The target is the EcoEI R protein C-terminal domain-containing protein from Eubacteriales.

Target sequence: MLYKYSDLAQQVLQTLLERYMNDGIRDIADTKILEQKEFQHFGSPMKIAKLFGSRAAYLQAVKELQDELYSA

Starting antibody Fv, with heavy (HC) and light (LC) chains each numbered sequentially: VH: EVQLVESGGGLVQPGGSLRLSCAASGFTISDYKMHWVRQAPGKGLEWVARIKPSDGDTRYADSVKGRFTISADTSKNTAYLQMNSLRAEDTAVYYCAKQDITPKRLRMDVWGQGTLVTVSS VL: DIQMTQSPSSLSASVGDRVTITCRASQDIRIFSYYLTAWYQQKPGKAPKLLIYWASRLQSGVPSRFSGSGSGTDFTLTISSLQPEDFATYYCQQFSKNSSTFGQGTKVEIK

Predicted complex (target, then binder):
């Protein structure tokens, strides 16, 4: 599921996972988290969302990451 | 204090049925996943089943599919394991365990003391 | 289901020894570079006690002589200096999407 994304998009998702594992982030239903320092080297939130194709596709990818964490 | 107490174990004949209960206190089961893990005498741990009580999602080990049903009653804060068509190889201590599902603490951290099920003619 | 092959099945060791227990999964199951592998200690007549989760995170209240590592299909529990209370059976566990699997256990006995 998650491995269908480009290498750079997967790095964005892994950075999100690290935030989830370390900080317990709550508001991930939008692109605001992408403004934080951990994401700056990927580019602007808009550029990051385009790695997934659109803002909606990015949010779907985030949901897929969350669903993976809730498996097993 | 967080606690899990299993009950309902006993002696049953092959082909029989038994229902185990796992009463939880100190936390709300709908915030977690609940697991059953069994251990045959002198043997290792075997995962049996789990439920996510918030939406009723279940998973089963291949060895018990079609015979065992895990369920939860959130109003009683209790998980259950209905065991049907019991076999001698189902003889084990049955533990229930709570799985914290937050990514920071994604782990099975609280276990009950177990209840013994003996399947014997 | 994933198989978890744990080795050795038993070992004899003295207080103060460094003990290493390994677990091999039949498949490389991960979320990016992170693994949902756990380690448990169990003493006779007692429920298992969690030691390690996320492959390498130490559970609260567990002594720092316990550590976990691994990647791919190979995972290791290390006890840096074995203590009398560490004589027990140890289990690894891997979560997958649809199931969970324990290793068959490693009994650590006094030499």
């Amino acid at each position: 599921m998650l491995y269908k994304y480009s290498d750079l998009a997967q790095q964005v998702l892994q950075t999100l996972l690290e935030r989830y594992m370390n900080d317990g982030i709550r508001d991930i239903a939008d692109t605001k988290i992408l403004e934080q320092k951990e994401f700056q080297h990927f580019g602007s939130p808009m550029k990051i969302a385009k790695l997934f194709g659109s803002r909606a596709a990015y949010l779907q990818a985030v949901k897929e990451l969350q669903d993976e964490l809730y498996s097993a | 204090e967080v606690q899990l107490v299993e009950s309902g174990g006993g002696l049953v004949q092959p082909g029989g049925s038994l229902r185990l209960s796992c009463a939880a206190s100190g936390f709300t089961i709908s915030d977690y996943k609940m697991h059953w893990v069994r251990q045959a005498p002198g043997k290792g741990l075997e995962w049996v089943a789990r439920i996510k009580p918030s939406d009723g999602d279940t998973r089963y080990a291949d060895s018990v599919k079609g015979r065992f049903t895990i369920s939860a009653d959130t109003s009683k804060n209790t998980a259950y394991l209905q065991m049907n068509s019991l076999r001698a190889e189902d003889t084990a201590v049955y533990y229930c365990a709570k799985q914290d599902i937050t990514p920071k603490r994604l782990r099975m951290d609280v276990w009950g003391q177990g209840t013994l099920v003996t399947v014997s003619s | 289901d994933i198989q978890m092959t744990q080795s050795p099945s038993s070992l004899s060791a003295s207080v103060g020894d460094r003990v290493t227990i390994t677990c091999r999964a039949s498949q490389d199951i991960r979320i990016f570079s992170y693994y949902l592998t756990a380690w448990y200690q169990q003493k006779p007549g007692k429920a298992p006690k969690l030691l390690i989760y996320w492959a390498s995170r130490l559970q609260s209240g567990v002594p720092s002589r316990f550590s976990g590592s691994g990647s791919g299909t190979d995972f290791t529990l290390t006890i840096s200096s074995l203590q009398p209370e560490d004589f027990a059976t140890y289990y690894c566990q891997q979560f997958s999407k649809n199931s969970s699997t324990f290793g068959q256990g490693t009994k650590v006995e006094i030499k």

Every structure here, and the effect of every sequence change, is a computed prediction rather than a measurement.

## Mutant 1

We begin with HC T102->S and LC Y34->R, S96->R and N98->Q, which together rank higher than the starting design. LC Y34 lies against target L17 and M21 and hydrogen bonds to E18. Arginine's long stem keeps those greasy contacts, while its charged tip makes a salt bridge with E18. LC R96 makes another with target E68, where serine only grazed S71 and A72.

The other two positions have no steady contact, so pairing with these helical glutamates is the likely gain, though neither change is tested alone. All four carry forward.

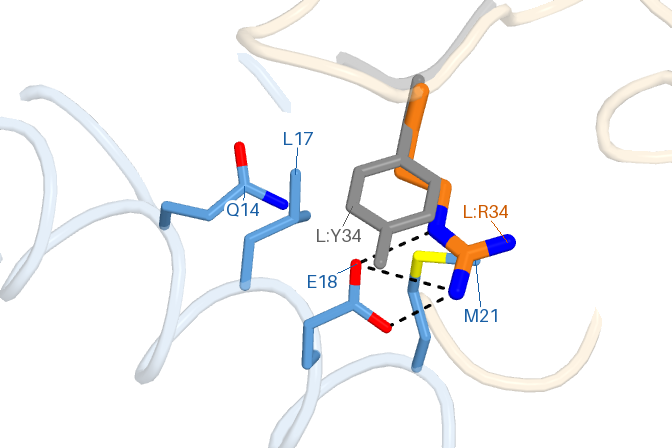
LC Y34->R beside target Q14, L17, E18 and M21, with the old side chain gray, the new one orange and target residues blue. The close-ups each come from a single predicted structure, whose polar contacts are dashed; the text goes by what most predictions agree on, which may be fewer bonds.

## Mutant 2

HC I101->W with LC F32->S, R34->N and R57->L ranks far lower than the best design so far, and no reliable pose emerges. Consider what is removed. LC F32 nestles among target L2, Y3, Q10, L13 and Q14, a surface too broad for serine to cover. LC R34 supplies the E18 bridge, and LC R57 hydrogen bonds to target N22 and the M21 backbone, which leucine's side chain cannot do. HC I101 only brushes target Y70. Any of the light-chain losses could matter.

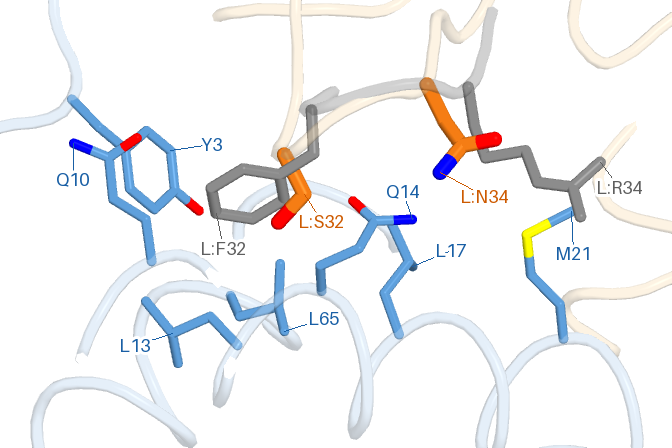
LC F32->S and R34->N near target Y3, Q10, L13, Q14, L17 and M21.

## Mutant 3

Next come HC R107->G and LC T37->S, and the mutant ranks higher. Neither position steadily touches the target, before or after. Elsewhere, HC I101 settles against target Y70 and LC I31 against E68, while LC S33 loses its hydrogen bond to Q14. Smaller side chains may let the loops adjust, but the contacts give no direct explanation. This becomes the best design so far.

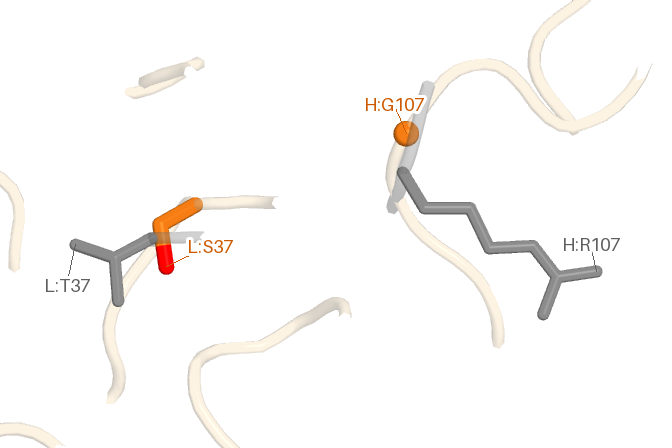
HC R107->G and LC T37->S, with no target residue near enough to draw.

## Mutant 4

With HC P103->I and LC I31->V, R57->N and F95->Q, the design ranks far lower. HC P103 rests on target Y20 and the loop residues G24 and I25; isoleucine keeps Y20 but shifts toward L69 and Y70. LC I31 spans target L17, E68 and L69, whereas the shorter valine reaches only L69. LC N57 loses arginine's hold on M21 and N22, and LC 95 skims A72 either way. Several contacts erode together, so we cannot single one out.

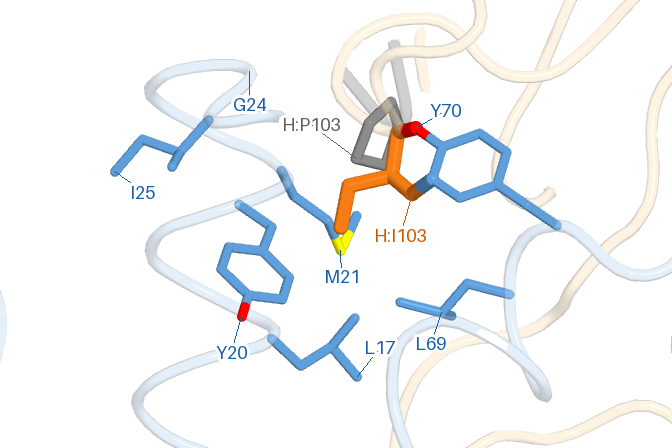
HC P103->I among target Y20, G24, I25, L69 and Y70.

## Mutant 5

HC R50->V, HC R59->T and LC R96->N rank far lower, leaving no dependable pose. In the best design so far, HC R50 hydrogen bonds to the backbone of target Y70 and S71, and HC R59 to that of S71. Arginine is a long, flexible donor, well suited to the exposed carbonyls at a chain's end. The short replacements probably cannot reach, and LC N96 has no charge to offer target E68.

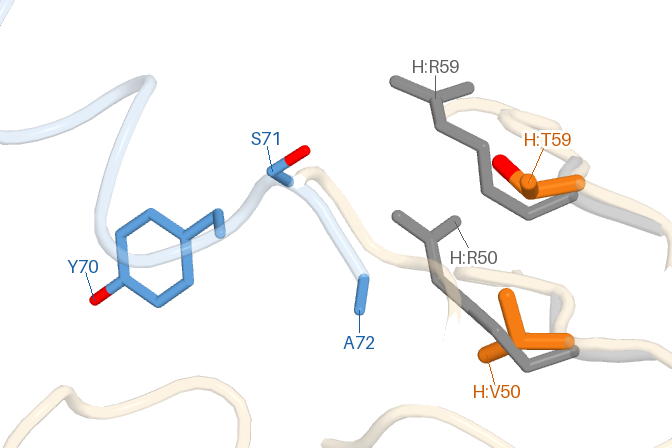
HC R50->V and R59->T, overlaid on the earlier pose beside target Y70, S71 and A72.

## Mutant 6

The combination of HC I101->T, LC I31->L and LC R96->S ranks far lower. Serine gives up the bridge to target E68, and the binder sits differently. LC L31 meets target Q10 and L13 instead of L17, E68 and L69, while HC T101 leaves Y70 and grazes R26. LC F32 also loses its backbone hydrogen bond to target Y3. Perhaps the bridge helps hold the binder in register.

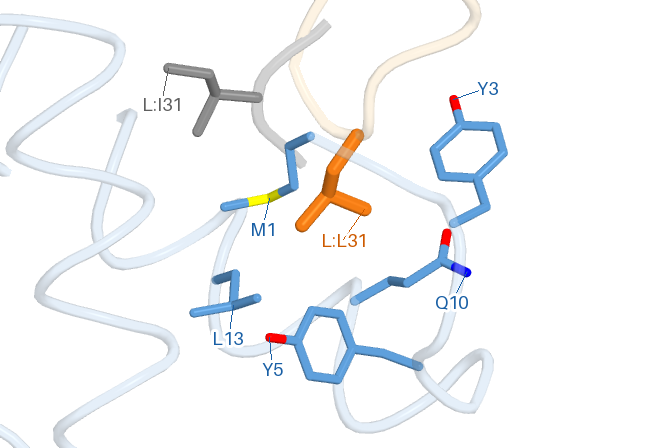
LC I31->L near target Y3, Q10 and L13, with the old binder overlaid on the new pose.

## Mutant 7

Now take HC R50->Q, LC I31->H and LC R96->Y. This mutant ranks far lower, with an uncertain placement. Glutamine can donate hydrogen bonds, but lacks arginine's reach and charge for the target's tail. Histidine brings a polar ring to target L17 and L69, and tyrosine cannot form a salt bridge with E68. Each is a plausible cost.

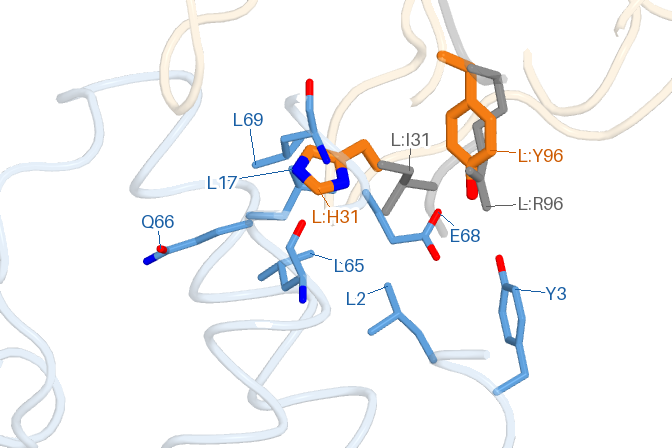
LC I31->H and R96->Y, overlaid on the earlier pose near target L17, L65, E68 and L69.

## Mutant 8

Changing HC I101->S, HC S102->D and LC R34->S gives a design that ranks lower. LC S34 hydrogen bonds to target Q14, but abandons the E18 bridge and the contacts with L17 and M21. HC S101 retains only a trace of the Y70 contact, while HC D102 moves closer to target G24. New hydrogen bonds, including those from LC S33 to Q14, apparently do not repay the losses.

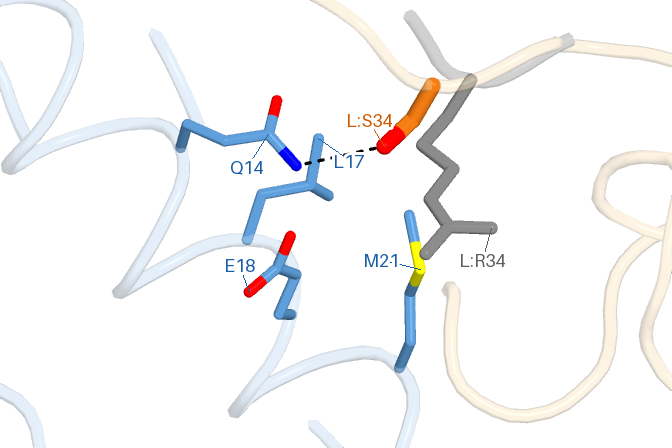
LC R34->S beside target Q14, L17, E18 and M21.

## Mutant 9

HC P103->F and K104->R, joined by LC F95->D and R96->S, rank far lower and yield no trustworthy pose. HC P103 and K104 normally follow the target's turn from Y20 to I25, where larger side chains may fit poorly. LC F95 has little contact to lose, but aspartate puts negative charge near A72, the target's C-terminus. The E68 bridge also goes again.

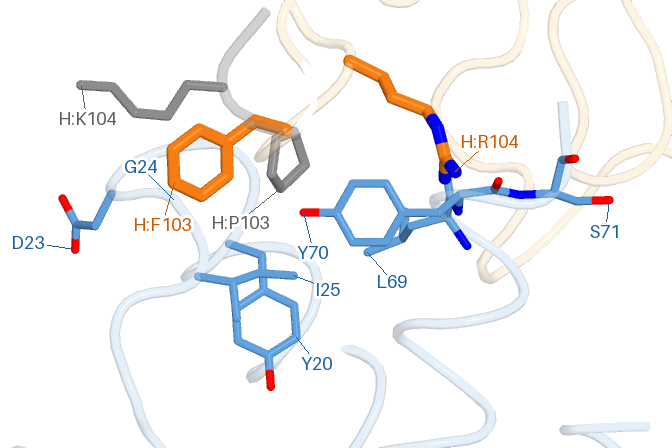
HC P103->F and K104->R, overlaid on the earlier pose near target Y20, D23, G24 and I25.

## Mutant 10

Here we have HC S102->F and P103->I with LC I31->Y and W54->Y. The result ranks far lower, and its pose is unresolved. LC W54 covers target M21 and L69, and tyrosine offers less hydrophobic surface. Meanwhile, large rings arrive at HC 102, beside target G24, and at LC 31, between L17 and L69. Crowding is possible, as is a changed loop shape without the proline.

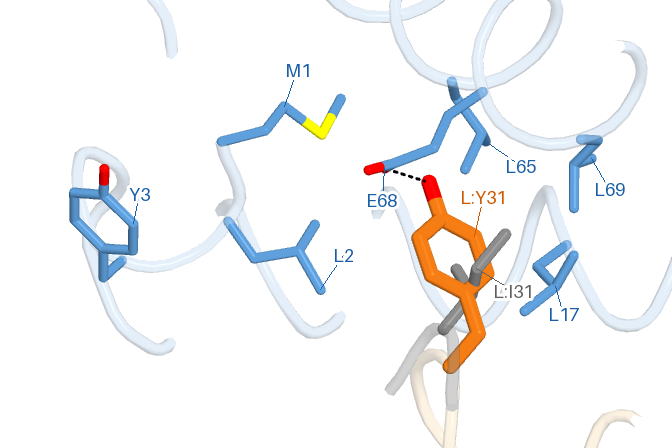
LC I31->Y near target L17, L65, E68 and L69.

## Mutant 11

The pair HC P103->M and LC S33->Y ranks lower. Methionine trades target Y20, G24 and I25 for L69. HC K104 slips off target G24, and LC W54 off L69. Since LC 33 has no steady contact as either residue, the proline is the likelier cause: its compact, rigid ring may hold the HC loop against the target's turn.

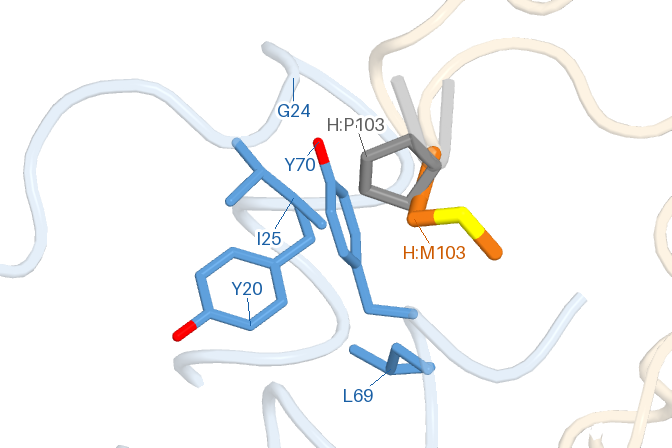
HC P103->M among target Y20, G24, I25, L69 and Y70.

## Mutant 12

When HC R50->F, I101->Y and S102->L are combined with LC K97->V, the design ranks far lower, without a credible pose. Phenylalanine cannot replace the hydrogen bonds from HC R50 to the target's Y70 and S71 backbone. The other HC changes add bulk near target Y70 and G24, while LC K97 had only glancing contact with the tail. Extra hydrophobic surface seems no substitute for those donors.

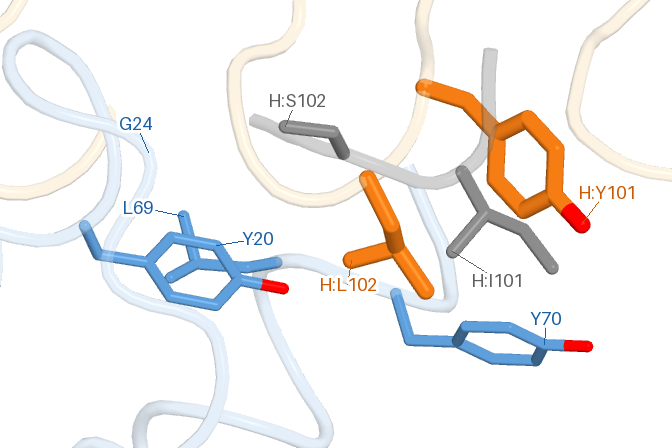
HC S102->L and I101->Y near target Y20, G24, L69 and Y70.

## Mutant 13

HC I101->T, LC I31->L and LC Q98->Y together rank lower. Leucine keeps target L17, E68 and L69 and adds L65. Threonine swaps packing against target Y70 for a backbone hydrogen bond, HC K104 loses G24, and LC 98 still just brushes the tail. The contacts leave the cause unclear.

Compare mutant 6, which shares the first two changes but lacks LC R96. It falls further and shifts its pose, which supports a role for the E68 bridge.

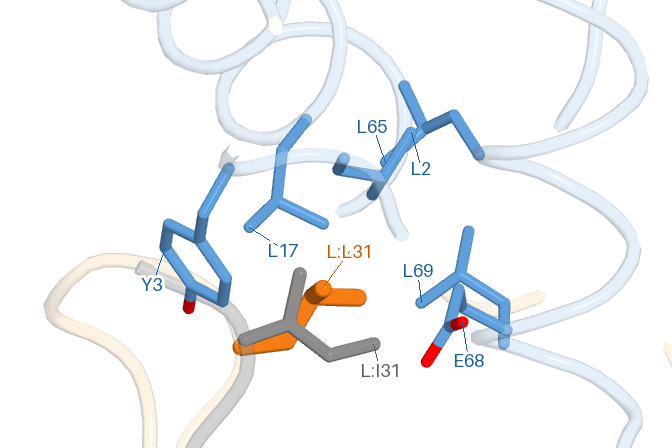
LC I31->L beside target L17, L65, E68 and L69.

## Mutant 14

A mutant carrying HC P103->W and LC S100->P ranks lower. Tryptophan reaches target Y20, Q66, L69 and Y70 but leaves G24 and I25. HC R50 loses its bond to the S71 backbone, and LC W54 loses L69. LC 100 makes no steady contact either way, so the large ring probably gains its contacts at its neighbors' expense.

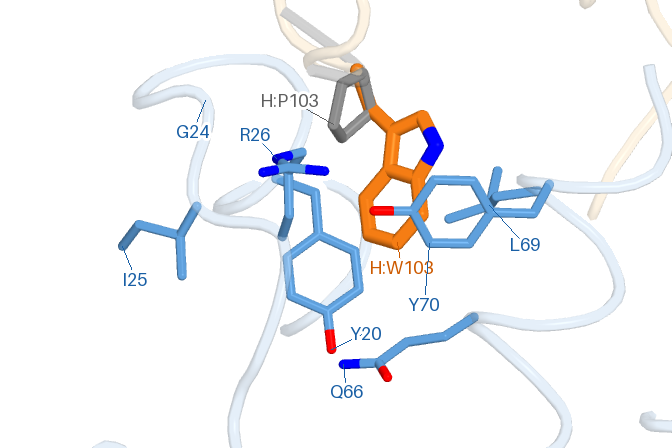
HC P103->W among target Y20, G24, I25, Q66, L69 and Y70.

## Mutant 15

LC R34->D, R96->G and Q98->Y rank far lower. Both salt bridges disappear. Aspartate, which should repel target E18, makes no steady contact, and glycine only skims S71 and A72. LC Y98 loses the faint tail contact of glutamine. The disruption spreads, with HC P103 leaving target Y20 and LC I31 leaving L17, again suggesting that the charge pairs position the binder.

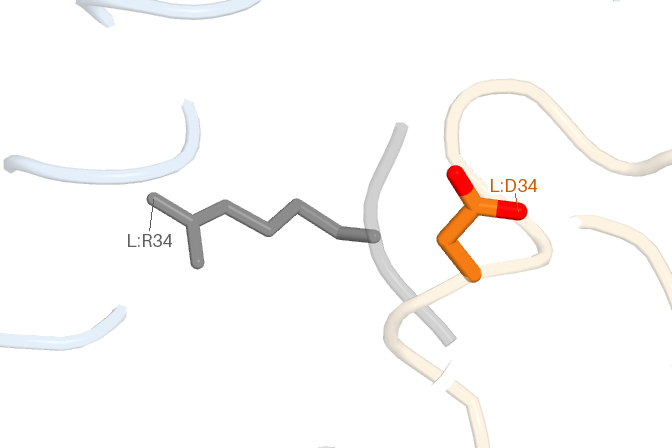
LC R34->D, with the old binder overlaid on the new pose and no target residue near enough to draw.

## Mutant 16

For HC R59->Y with LC F95->S and K97->Y, the design ranks far lower and no convincing pose is found. All three sit at the target's tail. HC R59 hydrogen bonds to the S71 backbone, while the other two make only light contact. Removing two positive charges near the C-terminus may account for the drop.

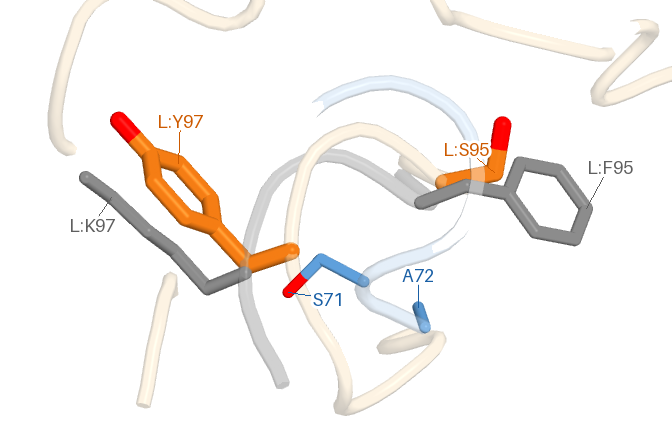
LC K97->Y and F95->S, overlaid on the earlier pose beside target S71 and A72.

## Mutant 17

HC D57->E, LC I31->L and LC A55->L produce a mutant that ranks higher. LC L31 again adds target L65 to L17, E68 and L69, while the other two positions have no steady contact. HC R50 gains a hydrogen bond to the target's A72 backbone, LC S33 regains Q14, and LC R34 lies closer along E18. Leucine plausibly fills its patch better, but it also appears in two lower-ranking mutants, so the credit belongs to the set. All three are kept.

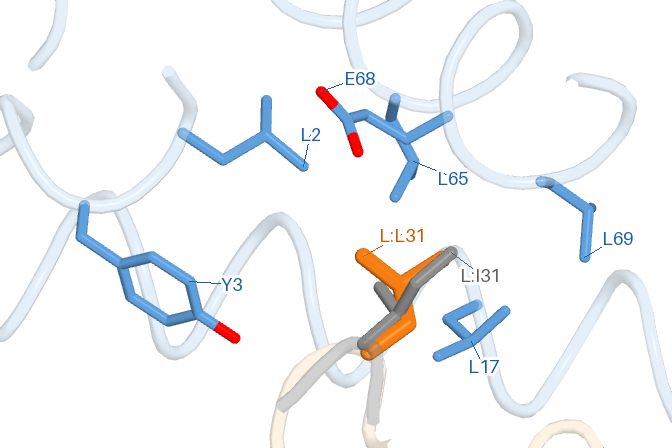
LC I31->L against target L17, L65, E68 and L69.

## What the target wants

The best design overall combines the changes of mutants 1, 3 and 17. It ranks far higher than the start, with a confidently predicted interface.

Final sequence: VH: EVQLVESGGGLVQPGGSLRLSCAASGFTISDYKMHWVRQAPGKGLEWVARIKPSDGETRYADSVKGRFTISADTSKNTAYLQMNSLRAEDTAVYYCAKQDISPKRLGMDVWGQGTLVTVSS VL: DIQMTQSPSSLSASVGDRVTITCRASQDIRLFSRYLSAWYQQKPGKAPKLLIYWLSRLQSGVPSRFSGSGSGTDFTLTISSLQPEDFATYYCQQFRKQSSTFGQGTKVEIK

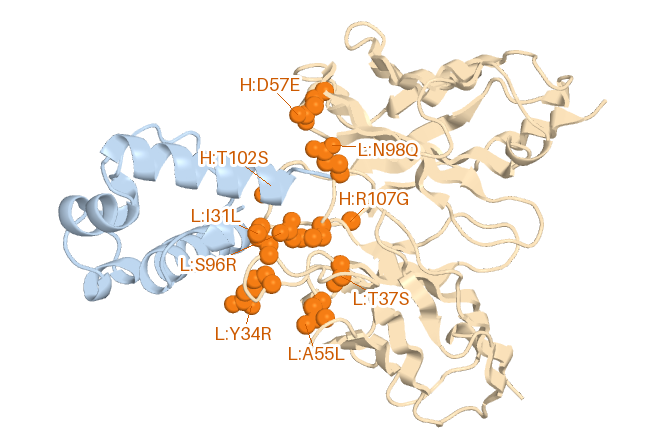
The final complex, with the target pale blue, the binder pale orange and side chains that differ from the start as orange spheres.

The predictions favor positive charge at LC 34 and 96, where arginines pair with target E18 and E68. They also favor long hydrogen-bond donors, HC R50 and R59, along the backbone of target Y70 to A72, supported by HC K33.

On the target's hydrophobic face, they favor leucine or isoleucine at LC 31 against L17 and L69, with leucine also reaching L65. The best design keeps aromatic LC F32 by target Y3 and L13, aromatic LC W54 over M21 and L69, and LC R57 bonding to M21 and N22. At the target's Y20 to I25 turn, it keeps compact HC P103 beside HC K104.

Most of these preferences are inferred from grouped changes. With that caution, the predictions argue against removing the interface arginines, putting negative charge opposite E18, placing rings at LC 31, or adding bulk at HC 101 to 103.